Engineer: The target is a bacterial anti-sigma factor antagonist, possibly a single domain of it, with this sequence: MELYIETRTKNQAYIIDVQGEVDLYSSPTMREYILKTLRQQHPPLLIIELSRVNYMDSSGIATLVEGLQLANEYHIKFRLVGLSPIVLEVFQLARLERVFAIFKTEEEALKDD

The starting binder is an antibody Fv: VH: QVQLQESGPGLVKPSETLSLTCTVSGFSIEFDEYHWVRQAPGKGLEWLGVIIAFGFIGYNTPFTSRLTISVDTSKNQFSLKLSSVTAADTAVYYCAREADEAMQHWGQGTLVTVSS VL: EIVLTQSPDFQSVTPKEKVTITCRASQSVGNNLHWYQQKPDQSPKLLIKHASTLHSGIPSRFSGSGSGTDFTLTINSLEAEDAATYYCQQDYELRLTFGQGTKLEIK

The two are predicted to dock like this:
């Protein structure tokens, strides 16, 4: 499945809405959106909406970690929405759930800002 | 057998940077969690920071402005730099490998004294 | 910050006695609580992980129990070699913390 990315703003949050598969070949596209947003838009909150991502491999996860590290450097809040059960299990095995703010819905991710 | 060994100067002057290296043998540093922990003389254990999978590096909140942890995968080493040290930073410094969700492997520790 | 408070701070004990050390967390940590032993001039050594799982190579006289906020380390029939300081540690959140330690001495 091809990767499709839509960008939105809501309540001062910048939202990168990702659809399709994130793998070795498509993850550079998601990476470009994330890094560009952090460097250029510098929002107080960046949300990565993943509810419509039906596949993510280690390259996608590494891209999210890179985004988190840069967001922390810039003091930007970085939140993930809608991780699939399989991807969430990988996060838990790698102990990454302790470092990411993970939400089931975009509405939940917007509230505590 | 996984083994960890701390190395670095045992004496550091106030206001200077404390620099330590942990050398890991028996396992690749790319794939586990690795911690720095310290213990002031006669005191308890204090966690400093961690390297997590996928390259995340986390710091204990009081140290975020002074502490840098880095990795050199080609040497299978990770390092600690603590800037602007005072006598309060005198401690035994340990590196530790987290396996199966607990710190199973510890270095022997190295005493660093901050003194004029 | 999750504060871990151990009791007692010190205990002088006779060999063969049962020893109980407690650790109380300032908020629930589930079973993400681990116990370490540190003998004088040595590195910490893992004893118990996830509240109750005995680490490989640790004598069966050691056991752990509890969940949430209240945890107990038990040494059932103390040996002289068990004279050490014991620490609980949580990793429920990224900012790891240790208890202040419990020192056991032999009478």
């Amino acid at each position: 499945m091809e990767l499709y990315i839509e960008t939105r703003t809501k309540n001062q949050a910048y939202i990168i809405d990702v659809q399709g598969e994130v793998d070795l070949y498509s993850s550079p596209t998601m990476r470009e959106y994330i890094l560009k947003t952090l460097r250029q838009q510098h929002p107080p909150l960046l949300i990565i909406e993943l509810s419509r991502v039906n596949y993510m491999d280690s390259s996608g996860i590494a891209t999210l970690v890179e985004g988190l590290q840069l967001a922390n450097e810039y003091h930007i809040k970085f939140r993930l929405v809608g991780l699939s059960p399989i991807v969430l299990e990988v996060f838990q095995l790698a102990r990454l759930e302790r470092v990411f703010a993970i939400f089931k819905t975009e509405e939940e991710a917007l509230k505590d800002d | 057998q996984v083994q960890l060994q701390e190395s670095g100067p045992g004496l550091v002057k106030p206001s200077e940077t404390l620099s330590l290296t942990c050398t890991v043998s028996g396992f690749s540093i790319e794939f586990d969690e690795y911690h720095w922990v310290r213990q002031a003389p006669g005191k308890g254990l204090e966690w400093l920071g961690v390297i997590i999978a996928f390259g995340f590096i986390g710091y204990n909140t009081p140290f975020t402005s002074r502490l840098t942890i880095s990795v050199d995968t080609s040497k299978n080493q990770f390092s600690l730099k603590l800037s602007s040290v005072t006598a309060a930073d005198t401690a035994v410094y340990y590196c530790a490998r987290e396996a199966d969700e607990a710190m199973q492997h510890w270095g022997q520790g190295t005493l660093v004294t901050v003194s004029s | 910050e999750i504060v871990l408070t151990q009791s007692p701070d010190f205990q002088s004990v006779t060999p063969k006695e049962k020893v109980t050390i407690t650790c109380r967390a300032s908020q629930s940590v589930g079973n993400n609580l681990h116990w370490y032993q540190q003998k004088p001039d040595q590195s910490p050594k893992l004893l118990i992980k996830h509240a109750s799982t005995l680490h490989s190579g640790i004598p069966s006289r050691f056991s752990g129990s509890g969940s949430g906020t209240d945890f107990t380390l038990t040494i059932n029939s103390l040996e002289a070699e068990d004279a050490a300081t014991y620490y609980c540690q949580q990793d429920y959140e990224l900012r790891l913390t240790f208890g202040q330690g419990t020192k056991l001495e032999i009478k």

Where do they meet?

Analyst: At a mostly helical patch of the target, where Ile61, Val65, Leu68, Leu96 and Val99 offer a hydrophobic surface beside two positive residues, Arg98 and the loop residue Arg95. Binder residues carry H: for heavy or L: for light, target residues have no prefix, and numbering is sequential along each chain.

In CDR-H2, H:Ile52, H:Phe54 and H:Phe56 lie on the hydrophobic surface, joined by L:Leu94 from CDR-L3. H:Glu33 forms a salt bridge with target Arg98, while H:Glu98 and L:Asp91 pair with target Arg95, which also rests against H:Glu33 and H:Glu101. All structures and binding effects here come from computation rather than experiment.

Engineer: What does H:p.Asp100Phe do?

Analyst: It is predicted to leave stability about the same. The CDR-H3 aspartate has no lasting contact with the target. The phenylalanine makes a backbone hydrogen bond with target Arg95, and L:Asp91 gains one too, but these bring no clear benefit. The template, meaning the best design so far, remains the starting Fv.

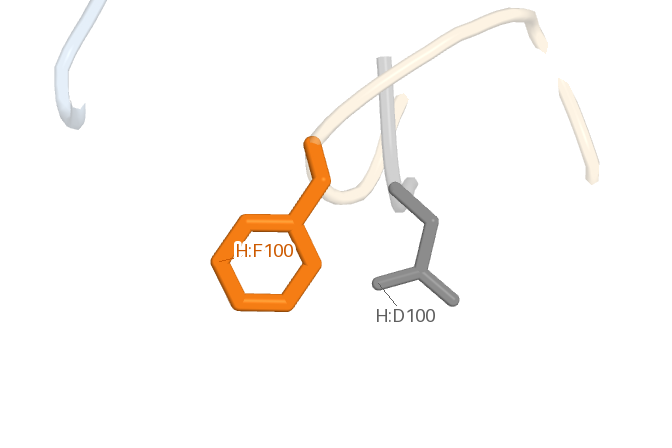
H:p.Asp100Phe, with the old side chain gray and the new one orange; target residues are blue in close-ups, though none is near enough to appear here. Dashes in these pictures mark polar contacts in a single prediction; only those that persist from model to model count as bonds in the text.

Engineer: And L:p.Asp91Pro, in CDR-L3?

Analyst: That is expected to be neutral, so the template stays. The salt bridge to target Arg95 disappears, and proline only grazes target Arg98. Other acidic binder residues surround Arg95, which may make this particular pairing dispensable.

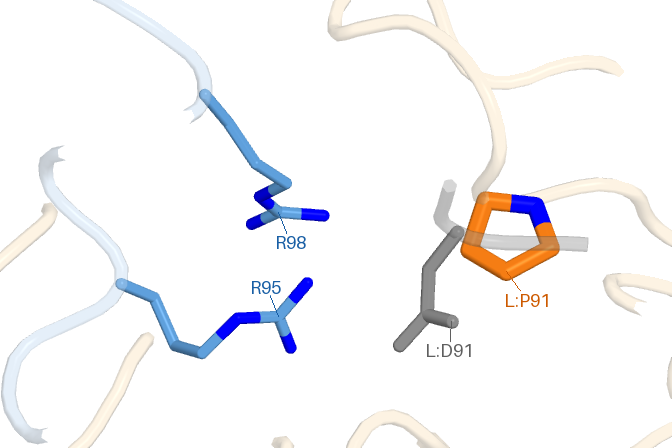
L:p.Asp91Pro beside target Arg95 and Arg98.

Engineer: How does H:p.Phe56Arg fare?

Analyst: It is predicted to destabilize the complex and is not kept. The phenylalanine lies against target Leu68, Gln69 and Val99. The mutant cannot be placed reliably, so its contacts are unknown, but a flexible, charged side chain is plausibly a poor replacement for a ring on this largely nonpolar surface.

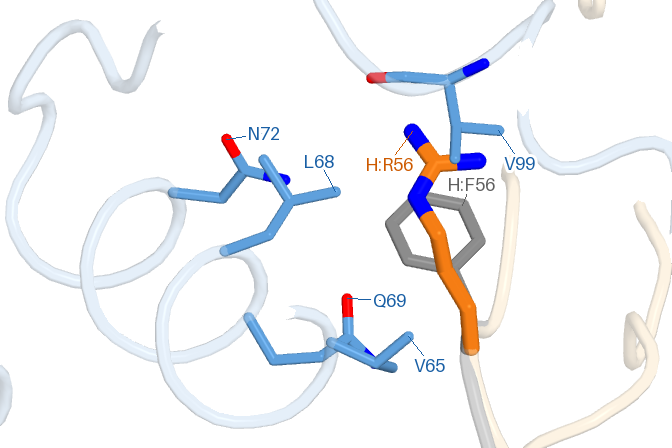
H:p.Phe56Arg laid onto the template's pose, with target Val65, Leu68, Gln69, Asn72 and Val99.

Engineer: What about H:p.Phe54Leu, in the same loop?

Analyst: This substitution is expected to hurt, and phenylalanine stays. The ring spans target Ser58, Ile61, Ala62, Val65, Ala94 and Leu96, linking two stretches of the target chain. With leucine, the binding arrangement is uncertain. Since leucine is also hydrophobic, the ring's size and flat shape probably matter.

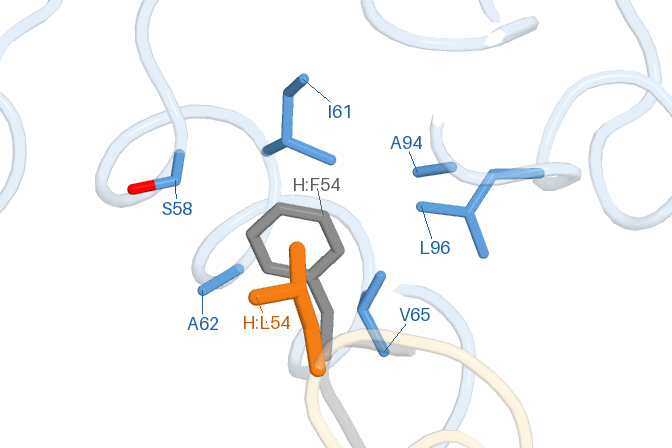
H:p.Phe54Leu among target Ser58, Ile61, Ala62, Val65, Ala94 and Leu96.

Engineer: What happens between those two rings with H:p.Gly55Tyr?

Analyst: The prediction is a less stable complex, so the template keeps glycine. That residue just brushes target Val65 and Gln69, and the tyrosine mutant has no dependable placement. A bulky side chain may crowd the interface, or the loop may need glycine's backbone freedom.

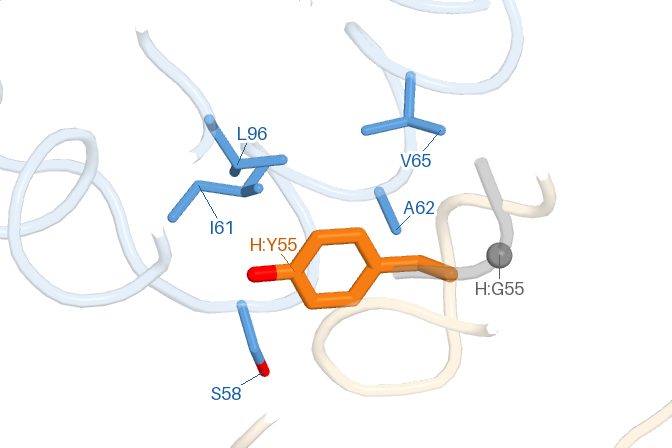
H:p.Gly55Tyr near target Ser58, Ile61, Ala62, Val65 and Leu96.

Engineer: And H:p.Phe56Ser?

Analyst: Serine is predicted to destabilize the complex and is set aside. There is no trustworthy model of its contacts, but such a small, polar side chain is unlikely to cover target Leu68, Gln69 and Val99 as the ring does.

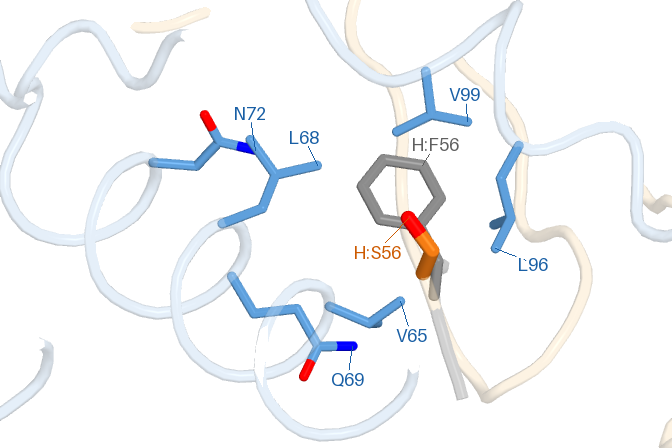
H:p.Phe56Ser with target Val65, Leu68, Gln69, Asn72, Leu96 and Val99.

Engineer: What comes of H:p.Phe54Glu?

Analyst: It is expected to hurt, leaving the template unchanged. Phenylalanine sits against nonpolar target residues such as Ile61 and Leu96, whereas this mutant's position on the target is unresolved. Burying a carboxylate there would presumably strip away its water without supplying a charged partner.

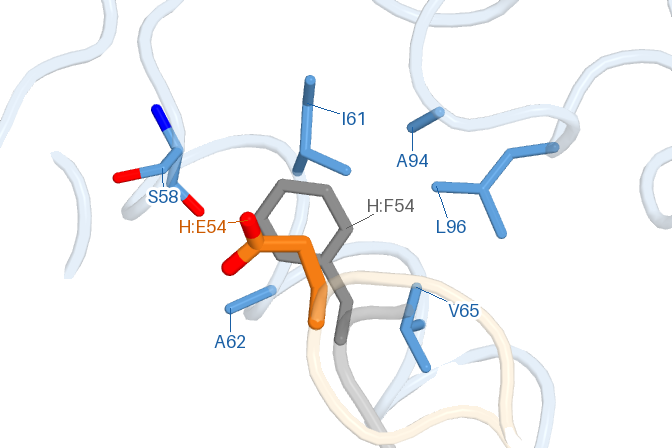
H:p.Phe54Glu with target Ser58, Ile61, Ala62, Val65, Ala94 and Leu96.

Engineer: How about H:p.Phe56Thr?

Analyst: Threonine is predicted to destabilize the complex and is dropped. Again, no reliable arrangement replaces the ring's contacts with target Leu68, Gln69 and Val99. Arginine, serine and threonine differ in size and charge, so their shared problem is probably the loss of a broad hydrophobic face.

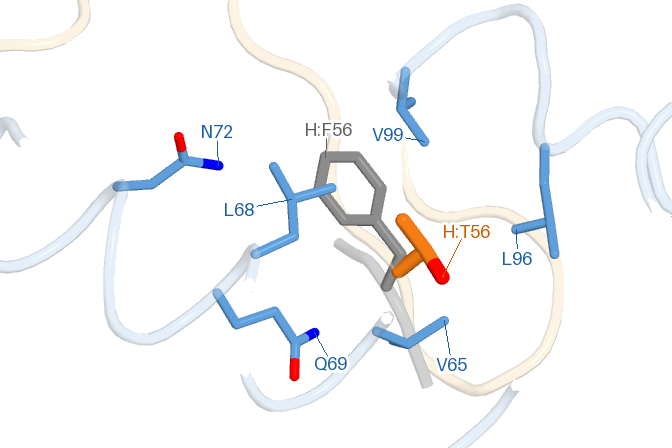
H:p.Phe56Thr near target Val65, Leu68, Gln69, Asn72, Leu96 and Val99.

Engineer: What does H:p.Ala53Arg do?

Analyst: It is predicted to stabilize the complex, and this mutant becomes the template. The CDR-H2 alanine only skims target Ala94 and Leu96, while arginine settles against Ala94. Its longer side chain may supply packing that a methyl group cannot reach. The gain comes even though H:Phe54 loses its contact with target Val65.

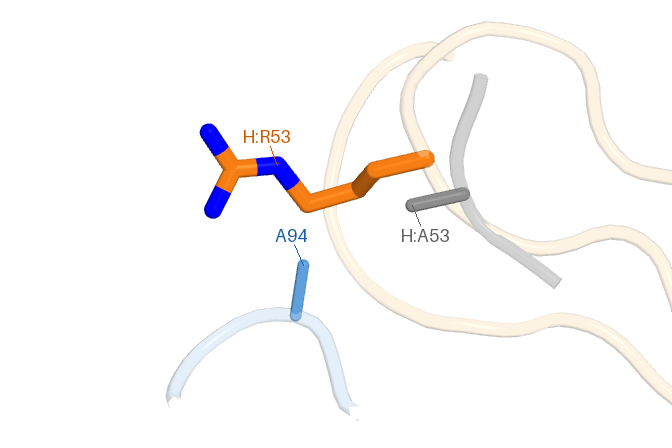
H:p.Ala53Arg beside target Ala94.

Engineer: On that template, what about L:p.Arg95Pro?

Analyst: This is expected to help and is carried forward. Neither residue at this CDR-L3 position holds a contact with the target, so the effect looks indirect. Target Arg98 changes partners, losing its salt bridge to H:Glu33 and gaining bridges to H:Glu98 and L:Asp91. Proline might steady the loop, and removing a positive charge might ease the approach to the target's arginines.

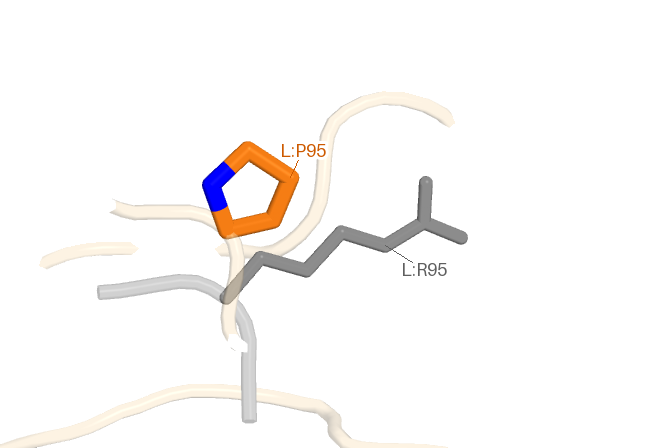
L:p.Arg95Pro, with no target residue near enough to be drawn.

Engineer: And the pair L:p.Asp91Thr + L:p.Leu94Phe?

Analyst: Together they are predicted to destabilize the complex, so neither is kept. L:Asp91 bridges to target Arg95 and Arg98, whereas threonine makes a backbone hydrogen bond with Arg98. L:Phe94 keeps the leucine's contact with target Val99 and adds Arg98. Elsewhere, H:Glu33 gains a salt bridge to target Arg98, and H:Glu101 gains one to Arg95. The lost charge or the added bulk could outweigh those gains, but the two cannot be separated.

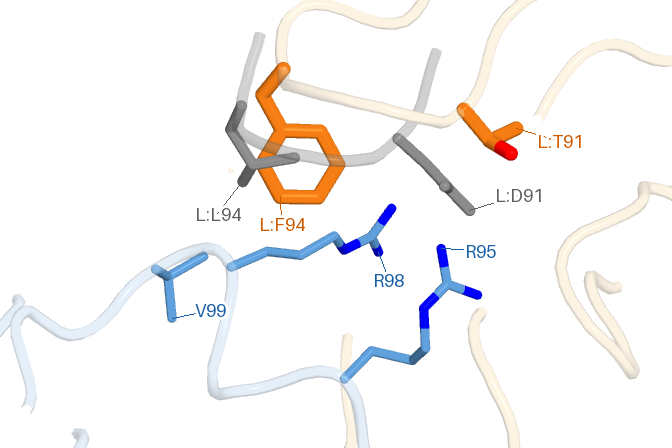
L:p.Asp91Thr + L:p.Leu94Phe with target Arg95, Arg98 and Val99.

Engineer: In CDR-H1, how does H:p.Glu33Phe fare?

Analyst: It is expected to hurt badly, and glutamate stays. The glutamate rests against target Arg95, and the ring contacts both Arg95 and Ala94. CDR-H2 contacts shift as well: H:Ile52 loses target Leu96, H:Arg53 loses Ala94, and H:Phe54 trades Val90 for Ala62 and Val65. The ring may be displacing its neighbors, besides removing a negative charge near the target's arginines.

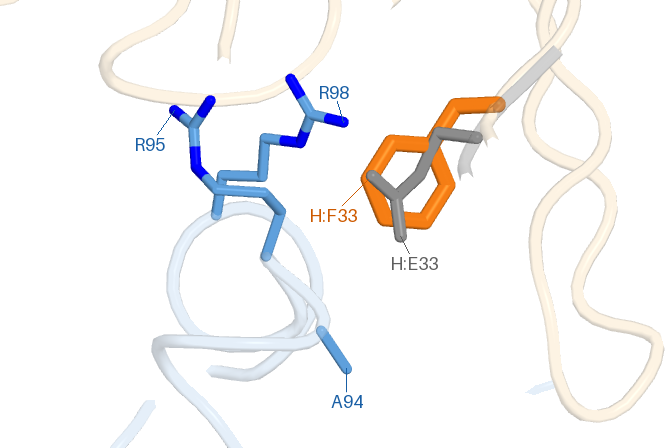
H:p.Glu33Phe near target Ala94, Arg95 and Arg98.

Engineer: What happens with L:p.Leu94Asp?

Analyst: A large destabilization is predicted, so the template keeps leucine. That side chain lies against target Val99, and the aspartate mutant cannot be positioned with any certainty. Although target Arg98 is nearby, this spot seems to need a nonpolar partner for the valine more than another acid.

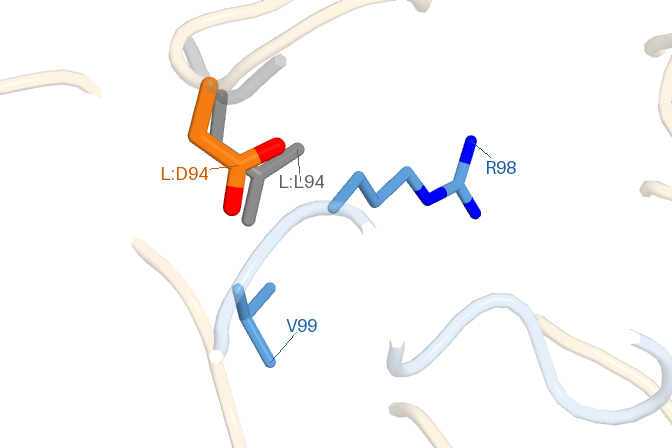
L:p.Leu94Asp laid onto the template's pose, with target Arg98 and Val99.

Engineer: What about L:p.Asn32Tyr + L:p.Tyr92Lys?

Analyst: The pair is predicted to stabilize the complex, and both enter the template. In CDR-L1, asparagine hardly reaches target Arg95, while tyrosine lies against it. In CDR-L3, the old tyrosine grazes target Arg98, and lysine lightly touches both arginines. H:Glu33 gains contact with target Ala94, and H:Arg53 gains a hydrogen bond to the backbone of target Leu93. Meanwhile, H:Phe54 loses Ala94 and H:Glu98 loses its bridge to Arg95. An aromatic face suits arginine's flat guanidinium group, which could explain the gain, but neither substitution can be credited alone.

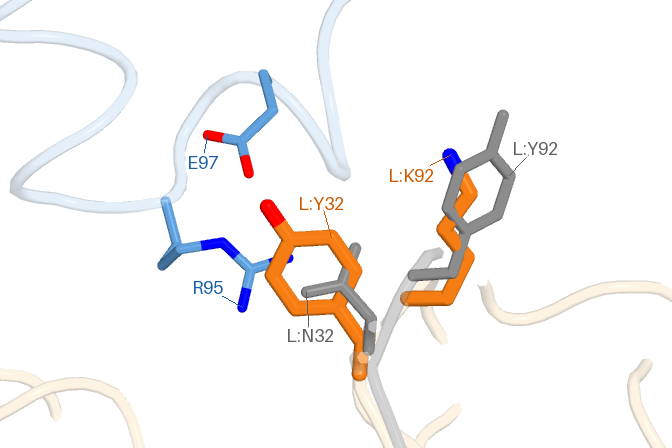
L:p.Asn32Tyr + L:p.Tyr92Lys with target Arg95 and Glu97.

Engineer: And H:p.Glu98Ser, in CDR-H3?

Analyst: It is expected to help, and the template takes the serine. Glutamate forms a salt bridge with target Arg98, while serine has no persistent target contact. H:Glu33 takes over that bridge, and H:Phe54 regains target Ala94. H:Glu33 and H:Arg53 both lose Ala94, and H:Arg53 also loses its bond to target Leu93. Perhaps the two glutamates compete for one arginine, so removing one relieves crowded negative charge while leaving the arginine paired.

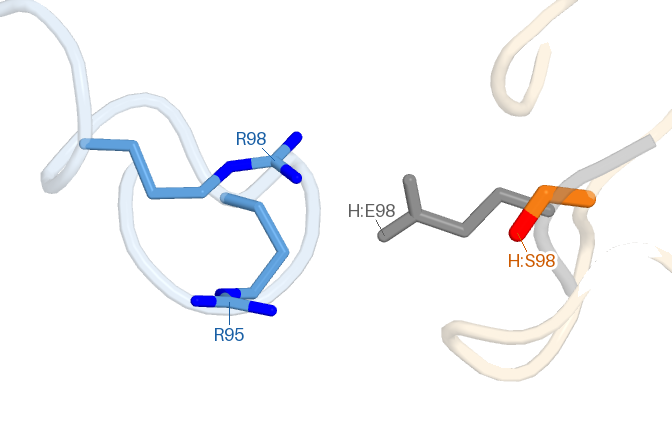
H:p.Glu98Ser near target Arg95 and Arg98.

Engineer: What does H:p.Phe54Tyr do?

Analyst: Predicted stability is essentially unchanged, and the template keeps phenylalanine. That ring now contacts target Ser58, Ile61, Val90, Ala94 and Leu96, and tyrosine retains these apart from Leu96. Alongside the leucine and glutamate mutants, this suggests that the position favors an aromatic ring and tolerates an added hydroxyl.

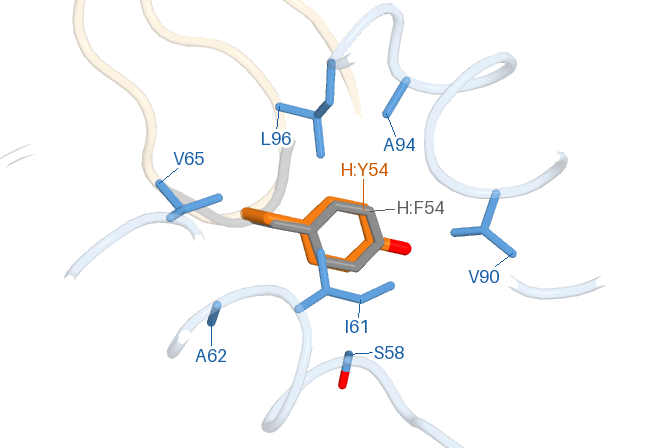
H:p.Phe54Tyr among target Ser58, Ile61, Ala62, Val65, Val90, Ala94 and Leu96.

Engineer: How about H:p.Phe54Glu + L:p.Lys92Asp?

Analyst: This mutant is predicted to destabilize the complex greatly and is not kept. Glutamate contacts target Ala62, Val65 and Leu96, giving up the ring's hold on Ser58, Ile61, Val90 and Ala94. L:Lys92 has a backbone hydrogen bond with target Arg95 in this template, whereas aspartate only brushes Arg95 and Arg98. L:Asp91 gains salt bridges to both arginines, but they do not compensate. H:p.Phe54Glu is unfavorable alone in the starting Fv, so it probably contributes, while the aspartate's share is unknown.

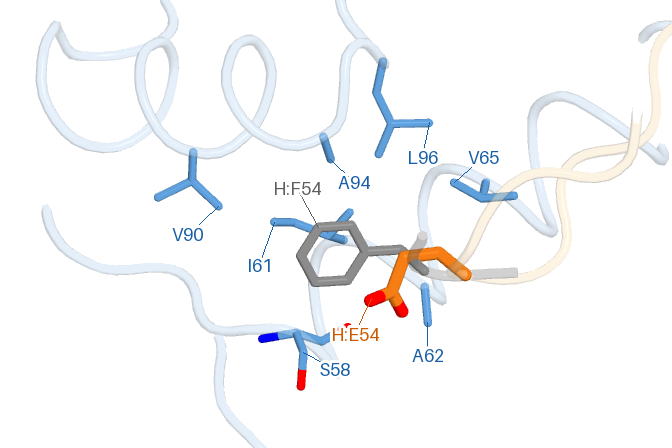
H:p.Phe54Glu among target Ser58, Ile61, Ala62, Val65, Val90, Ala94 and Leu96.

Engineer: Which design comes out best overall?

Analyst: The one carrying H:p.Ala53Arg + H:p.Glu98Ser + L:p.Asn32Tyr + L:p.Tyr92Lys + L:p.Arg95Pro. It is predicted to form a far more stable complex than the starting Fv, and its interface is modelled with confidence. Its sequence is: VH: QVQLQESGPGLVKPSETLSLTCTVSGFSIEFDEYHWVRQAPGKGLEWLGVIIRFGFIGYNTPFTSRLTISVDTSKNQFSLKLSSVTAADTAVYYCARSADEAMQHWGQGTLVTVSS VL: EIVLTQSPDFQSVTPKEKVTITCRASQSVGNYLHWYQQKPDQSPKLLIKHASTLHSGIPSRFSGSGSGTDFTLTINSLEAEDAATYYCQQDKELPLTFGQGTKLEIK

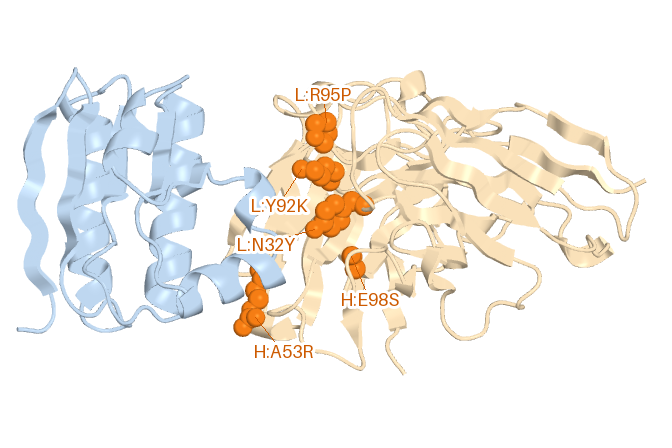
The whole final complex, with the target pale blue, the binder pale orange and the side chains that differ from the start as orange spheres.

Engineer: So what does this target want from a binder?

Analyst: The predictions favor hydrophobic cover for its helices, chiefly from CDR-H2. That means an aromatic ring at H:54 against target Ile61, Val90 and Ala94, glycine at H:55, and phenylalanine at H:56 against Val65, Leu68, Gln69 and Val99. H:Ile52 covers target Leu96, H:Ile57 makes a backbone hydrogen bond with Gln69, and L:Leu94 gives Val99 a nonpolar partner. Arginine is preferred to alanine at H:53.

Around the target's arginines, they favor a few well-placed acids: H:Glu33 for Arg98 and H:Glu101 for Arg95. L:Tyr32 also lies against target Arg95, and L:Asp91 and L:Lys92 add backbone hydrogen bonds. Serine at H:98 and proline at L:95 are favored without direct contact.

The predictions argue against replacing H:Phe54 with leucine or glutamate, putting small polar residues or arginine at H:56, adding a bulky ring at H:55 or H:33, and placing an acid at L:94. An extra salt bridge alone is a poor guide to predicted stability, so judge it by what happens to the surrounding packing.